The starting design is an antibody Fv set against the helices and a neighbouring strand region of its target, a cation transporter sequence (possibly a single domain) from the Bacteroidota/Chlorobiota group.

Target: MTEILSISGMSCQGCVASVQKAISRLPVEKAEVEIGKAMVEFDESKVTHHQLVEVIEDAGFEVAATW

Starting design: VH: EVQLQQFGAELVKPGASVKISCKASGYTSTRHFMDWVKQSHGKSLEWIGDIIPRSGNAVYNQKFKGKATLTVDKSSSTAYMELRSLTSEDTAIYYCARDGDGDDAHWGQGTSVTVSS VL: DIVMTQSPSSLSVSAGEKVTMSCKSSQSLLSELSKINFLAWYQQKPGQPPKLLISGASTRASGVPDRFTGSGSGTDFTLTISSVQAEDLAVYYCQNILGPPFTFGAGTKLELK

The two are predicted to dock like this:
Amino acid sequence: MTEILSISGMSCQGCVASVQKAISRLPVEKAEVEIGKAMVEFDESKVTHHQLVEVIEDAGFEVAATW
Amino acid sequence: EVQLQQFGAELVKPGASVKISCKASGYTSTRHFMDWVKQSHGKSLEWIGDIIPRSGNAVYNQKFKGKATLTVDKSSSTAYMELRSLTSEDTAIYYCARDGDGDDAHWGQGTSVTVSS
Amino acid sequence: DIVMTQSPSSLSVSAGEKVTMSCKSSQSLLSELSKINFLAWYQQKPGQPPKLLISGASTRASGVPDRFTGSGSGTDFTLTISSVQAEDLAVYYCQNILGPPFTFGAGTKLELK
């Protein structure tokens, strides 16, 4: 599946790299990150939404509340 | 100002283990990765793995799985790397480096590990 | 693993000369969404740890002189020193920041005549 995450606390290019690095800790199929959001393609049997949020927040960013 | 303090040199025998430290000081941001990098004498740099100090979550380069173990002690702001089953191929300088908060990357001075044959 | 190939392995130039060095990745480091290249350049002077020079292929780190310029995109990257100074004697490394693993090139050694 593909999920778009809204991410706050990102103000610079280094922040994009940090979010990318955080997501790469999980066995996702693809991740594209820009200031304010990430688009993540993953297999729901291998990676959960909660895991994605957790790695991003551990790196010091905030994922917007679930809609 | 951020500083990463690494200590000295370690002379160890083949088959032993060594645990090297990296103490962070300066400002209080805890939202970083702590990377560990190997440099054999006169050779390039190899990324060993990283750890998120906030959670203790570590990820390793496949080449170093089973060789290196990364941990943190949050109360002392100290990251550790343990290298086990040492051989002469483990003789190198080991750096810790910090990134992830919008400042420039900061590197420790390195710990020289020498495995005597 | 993404392989990073640097060339040349060494350069010998006089102070004031322009220097270019190449870094090539086995896979694209360009993010199509952000248009950021996940590539860093480091300077390592003798007896010192590496120091970040360039992030995102082209953004100078704080305190890095204007004579250092990073360029390129995708798989082909260049570091240029517009007028080499004596203090620029070092080995220069590129690193893949897309990873993992976050692999380094073998380095380009800059020597002054």

All structures and outcomes here are computed, not measured. Numbering is sequential along each chain; binder residues carry a VH or VL label, and the rest belong to the target.

At the centre, target Lys21 forms salt bridges with VH Asp35, VH Asp50 and VH Asp99, while VH Phe33 lies against Lys21 and Arg25. CDR-H2 covers Arg25 and Asp58, and CDR-L1 hydrogen-bonds to the strand around Glu32. This design is the first reference, and any design that improves on the reference replaces it.

The first design makes VH F33L/S55K and VL S31Y. It is predicted to bind far more weakly than the reference. No reliable pose emerges, so the new contacts are unknown. VH Phe33 had spanned a patch from Ser18 to Arg25 and Ala59, which leucine may cover poorly, but both replaced serines also made hydrogen bonds.

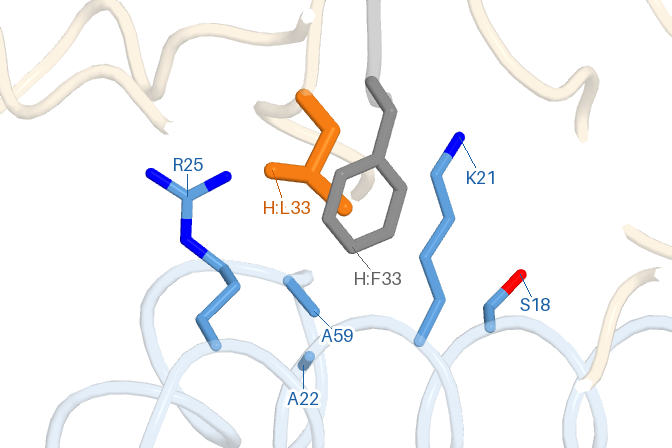
VH F33L beside target Ser18, Lys21, Ala22, Arg25 and Ala59, with the old side chain gray, the new one orange and the target blue. Each close-up shows one of several predicted models, with close polar atoms joined by dashes; a bond that most other predictions lack is treated as absent in the text.

The modeled complex suggests that VH T30I with VL I36L/I97V/F102Y tightens binding. VL Leu36 still rests on Gln13 and Val16, VL Tyr102 keeps a ring against Lys21, and the other two positions make no lasting contact. VH Asp103 gains a hydrogen bond to the Gly14 backbone, but other contacts lapse, leaving the improvement largely unexplained. All four changes carry forward.

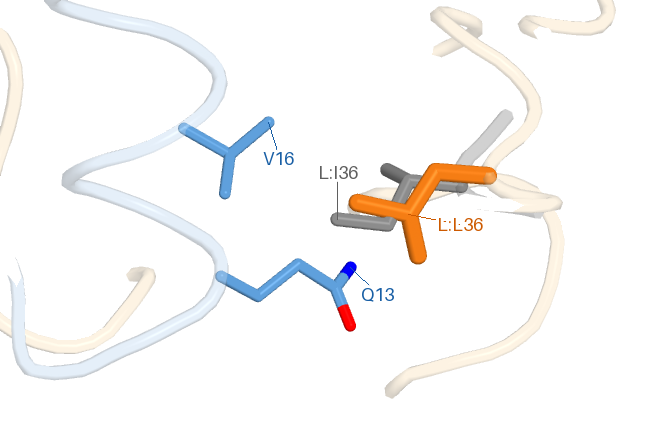
VL I36L beside target Gln13 and Val16.

The VH I52T/S55R plus VL S34G mutant is expected to bind far less avidly than the reference. VH Arg55 forms salt bridges with Glu54 and Asp58, but VH Thr52 no longer reaches Arg25, and VL Gly34 lets go of Val33 and Glu34. The new charge pairs apparently cannot repay the lost packing and hydrogen bonds.

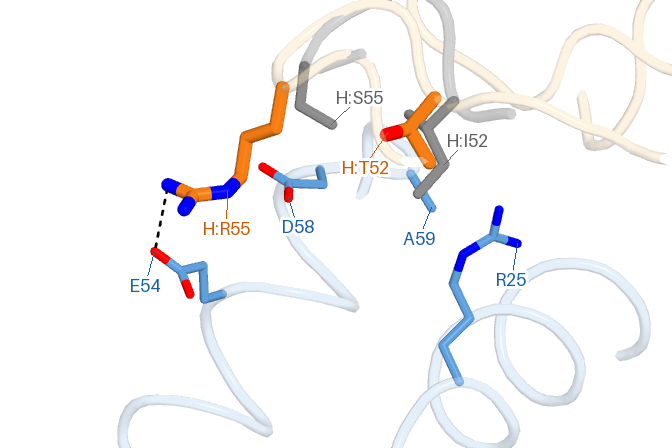
VH I52T/S55R with target Arg25, Glu54, Asp58 and Ala59.

VH D35R/I52T with VL F38L/G56T yields a much looser predicted binder. VH Arg35 puts a positive charge beside Lys21 where a salt bridge had been, and VH Asp50 loses its own bridge to that lysine. Repulsion is a likely cause, although VH Thr52 also gives up Arg25 again.

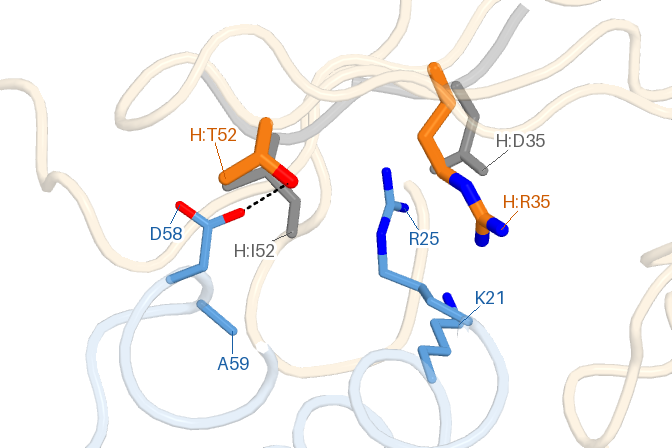
VH D35R/I52T with target Lys21, Arg25, Asp58 and Ala59.

In silico, VH H32F/S55N with VL S55I/L98V should lower affinity. VH Phe32 gains packing against Phe61, and VH Asn55 preserves the hydrogen bond to Asp58. The losses look modest: VL Val98 drops a glancing contact, and VH Asp103 releases Gly14. These contacts do not clearly explain the decline.

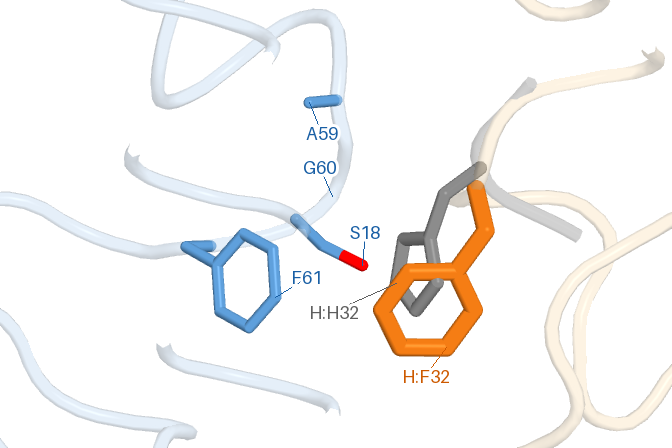
VH H32F near target Ser18, Ala59, Gly60 and Phe61.

Per the model, VH H32W/I52W with VL S31F/E32Y probably impairs recognition severely. The binder cannot be placed with confidence. Large rings may crowd sites where VH Ile52 fitted against Arg25 and Asp58, and where VL Ser31 and VL Glu32 hydrogen-bonded to target Glu32.

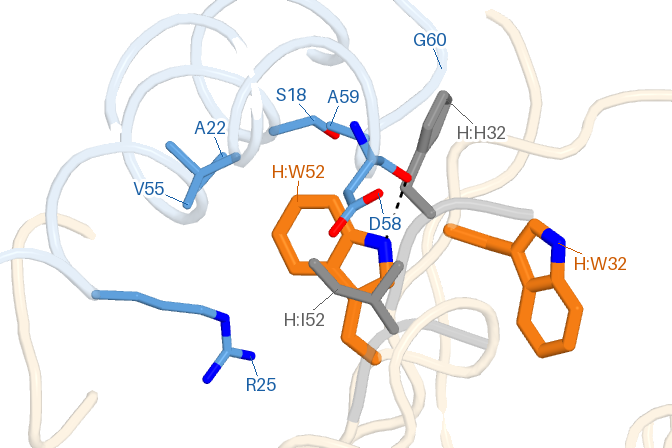
VH H32W/I52W with target residues including Ser18, Arg25, Asp58 and Ala59.

The next design makes VH D35N/I51V and VL G56A. It is predicted to bind more strongly than the reference. VH Asn35 trades the salt bridge to Lys21 for a hydrogen bond, VH Val51 only grazes Arg25, and VL Ala56 makes no lasting contact. With other aspartates already around Lys21, a neutral partner may ease charge crowding, though that change is not tested alone. This becomes the reference.

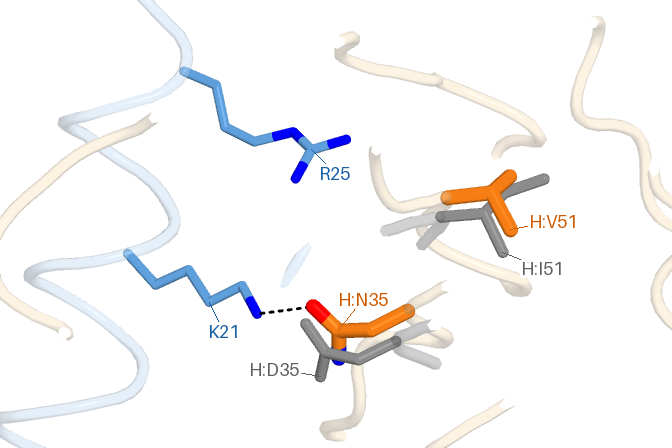
VH D35N/I51V with target Lys21 and Arg25.

Modeling suggests that VH R31D/V51I/S55A with VL L36I loosens binding greatly. VH Arg31 had hydrogen-bonded to the backbones of Gly9 and Gly60 and leaned on Phe61, whereas the short aspartate only skims the surface. VH Ala55 lacks the hydroxyl that bonded to Asp58, and VH Asn57 loses its bonds to Arg25. These polar losses plausibly add up.

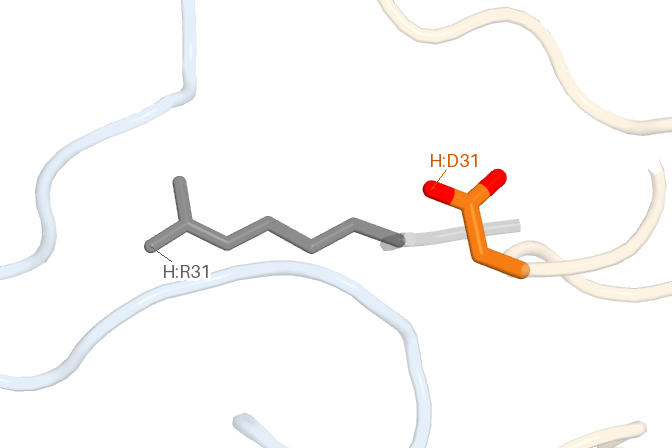
VH R31D, with the old binder laid onto the new pose and no target residue close enough to draw.

The VH R31D/D101K plus VL F38Y mutant is expected to bind less avidly than the reference. VH Asp31 touches Gly60 but again lacks the arginine's hydrogen bonds. VH Lys101 exchanges contacts at Cys15 and Ser18 for Gly60 and Phe61, while VL Tyr38 stays on Ala17 and Gln20. The change shared with the previous design, VH R31D, is the natural suspect.

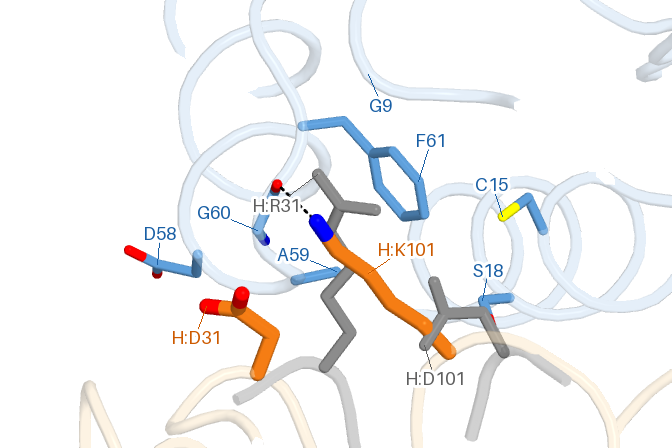
VH R31D/D101K with target residues including Gly9, Cys15, Ser18, Gly60 and Phe61.

Applied to the reference, VH D50R/G100Y with VL L36I/F38L yields a far looser binder in the prediction, with no dependable pose. VH Asp50 had bridged both Lys21 and Arg25, so an arginine there would probably be repelled by both. The bulk added at VH Gly100 may also interfere.

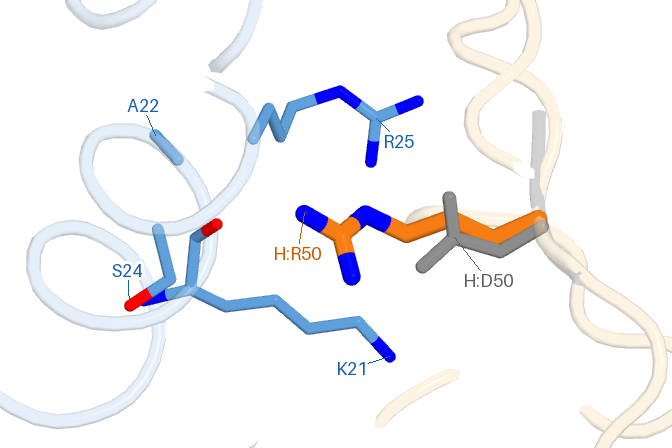
VH D50R, laid onto the earlier design's pose, with target Lys21, Ala22, Ser24 and Arg25.

In silico, VH S29F/D101K/A105P with VL F38Y should raise affinity. VH Lys101 keeps a backbone hydrogen bond to Ser18 while reaching the Gly60 backbone and Phe61, and VH Gly102 also bonds to Ser18. VH Arg31 releases Gly9 and Gly60. The lysine and tyrosine earlier appeared in a losing design, so the difference may lie in avoiding VH Asp31, or in loop shaping by VH Phe29 and VH Pro105, neither of which holds the target. All four changes are kept.

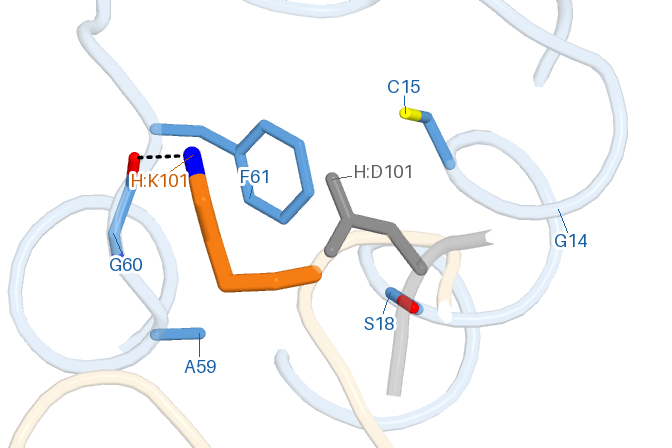
VH D101K with target Gly14, Cys15, Ser18, Ala59, Gly60 and Phe61.

Per the model, VH N35D/V51I/K101G with VL Y102E probably impairs recognition. VH Gly101 retains the backbone bond to Ser18 but has no side chain for Gly60 and Phe61. VH Asp35 and VL Glu102 both form salt bridges with Lys21, at the price of an aromatic contact and perhaps too much clustered negative charge.

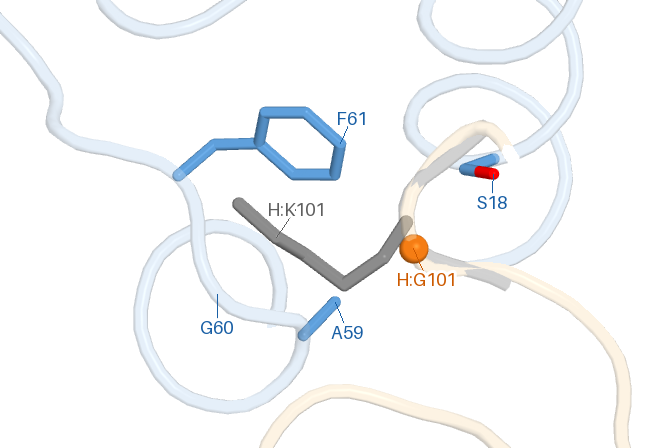
VH K101G with target Ser18, Ala59, Gly60 and Phe61.

The VH N35Y/I52N plus VL S31R/Y38H mutant is predicted to bind much less avidly. Lys21 loses its hydrogen bond from VH position 35, its packing with VH Phe33 and its bridge to VH Asp50, suggesting that tyrosine is too large for this site. VH Asn52 also loses Arg25, and VL His38 loses Ala17.

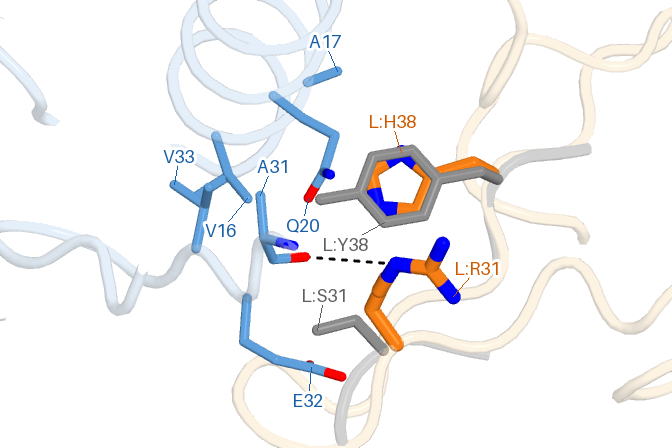
VL S31R/Y38H with target Val16, Ala17, Gln20, Ala31, Glu32 and Val33.

The modeled complex suggests that VL S31V/E32P/S34E/Y38Q loosens binding. The hydrogen bonds from VL positions 31 to 33 to target Glu32 disappear, consistent with valine lacking a hydroxyl and proline a backbone NH. VL Glu34 gains a bond to the Ile35 backbone but sits near the like charge of target Glu34.

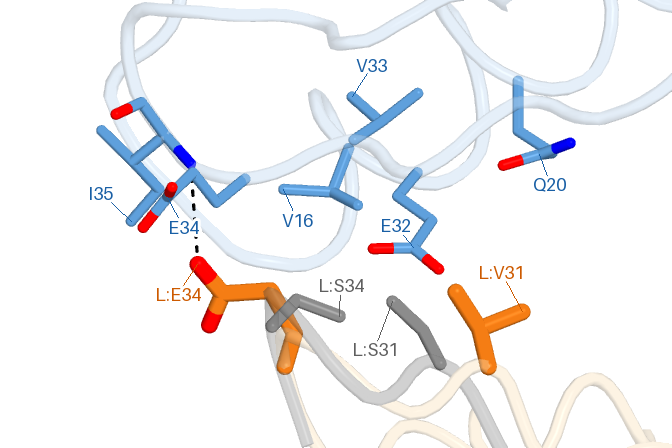
VL S31V/S34E with target Val16, Gln20 and Glu32 through Ile35.

VH N35D/V59I/G102R with VL S31P yields a much looser computed binder. VH Arg102 loses the glycine's backbone bond to Ser18, and its neighbour VH Lys101 loses its own, perhaps because the loop needs glycine's flexibility. VL Pro31 touches Glu32 without hydrogen-bonding to it. The salt bridge from VH Asp35 to Lys21 returns but does not rescue the design.

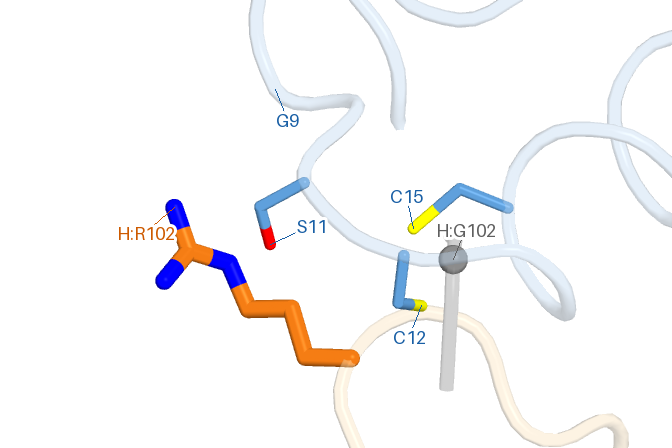
VH G102R, with the old binder laid onto the new pose, near target Gly9, Ser11 and Cys12.

In silico, VH I52V/A58E with VL S31G/S34F should lower affinity. VL Phe34 spreads across the strand surface, and VH Val52 still meets Arg25 and Asp58. However, VL Gly31 loses the hydrogen bond to Glu32, and CDR-H3 loses its backbone bonds to Ser18. The broader packing seems not to compensate.

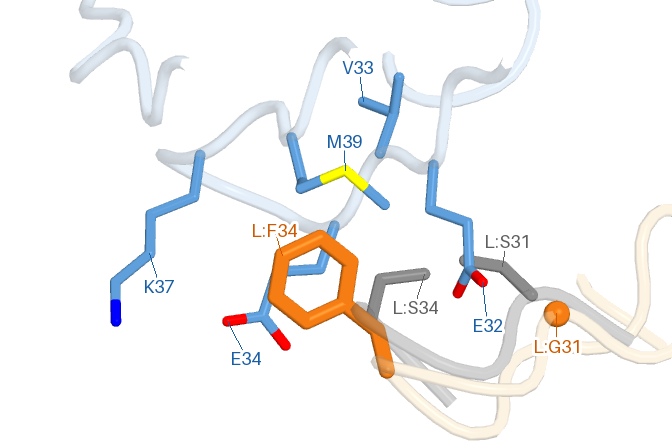
VL S31G/S34F, with the old binder laid onto the new pose, beside target Glu32, Val33, Glu34, Lys37 and Met39.

The best design overall combines VH S29F/T30I/D35N/I51V/D101K/A105P with VL I36L/F38Y/G56A/I97V/F102Y. It is predicted to bind far better than the start, with a confidently modeled interface.

Final design: VH: EVQLQQFGAELVKPGASVKISCKASGYTFIRHFMNWVKQSHGKSLEWIGDVIPRSGNAVYNQKFKGKATLTVDKSSSTAYMELRSLTSEDTAIYYCARDGKGDDPHWGQGTSVTVSS VL: DIVMTQSPSSLSVSAGEKVTMSCKSSQSLLSELSKLNYLAWYQQKPGQPPKLLISAASTRASGVPDRFTGSGSGTDFTLTISSVQAEDLAVYYCQNVLGPPYTFGAGTKLELK

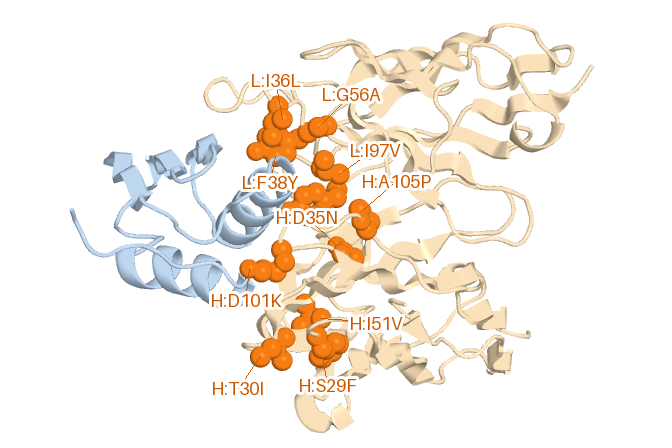
The final complex, with the target pale blue, the binder pale orange and side chains that differ from the start as orange spheres.

Because changes always come in groups, preferences at single positions are inferences. Above all, the predictions favor a well-fitted site for target Lys21 and Arg25: acidic VH Asp50 and VH Asp99, neutral hydrogen-bonding VH Asn35 and VH Asn57, aromatic VH Phe33 and VL Tyr102, and aliphatic VH Ile52.

Around that centre, they favor a long VH Lys101 reaching Gly60 and Phe61, with VH Gly102 bringing the backbone to Ser18. On the other chain, they favor a small hydroxyl at VL Ser31 for Glu32, VL Leu33 along the strand, VL Leu36 against Val16, and a ring such as VL Tyr38 over Ala17 and Gln20.

They disfavor arginine at VH 35 or 50, tyrosine at VH 35, aspartate at VH 31, polar or very large residues at VH 52, and replacing VL Ser31. Extra salt bridges or broader packing are no assurance of better predicted binding when they cost the packing on Arg25 or the hydrogen bonds to Ser18 and Glu32.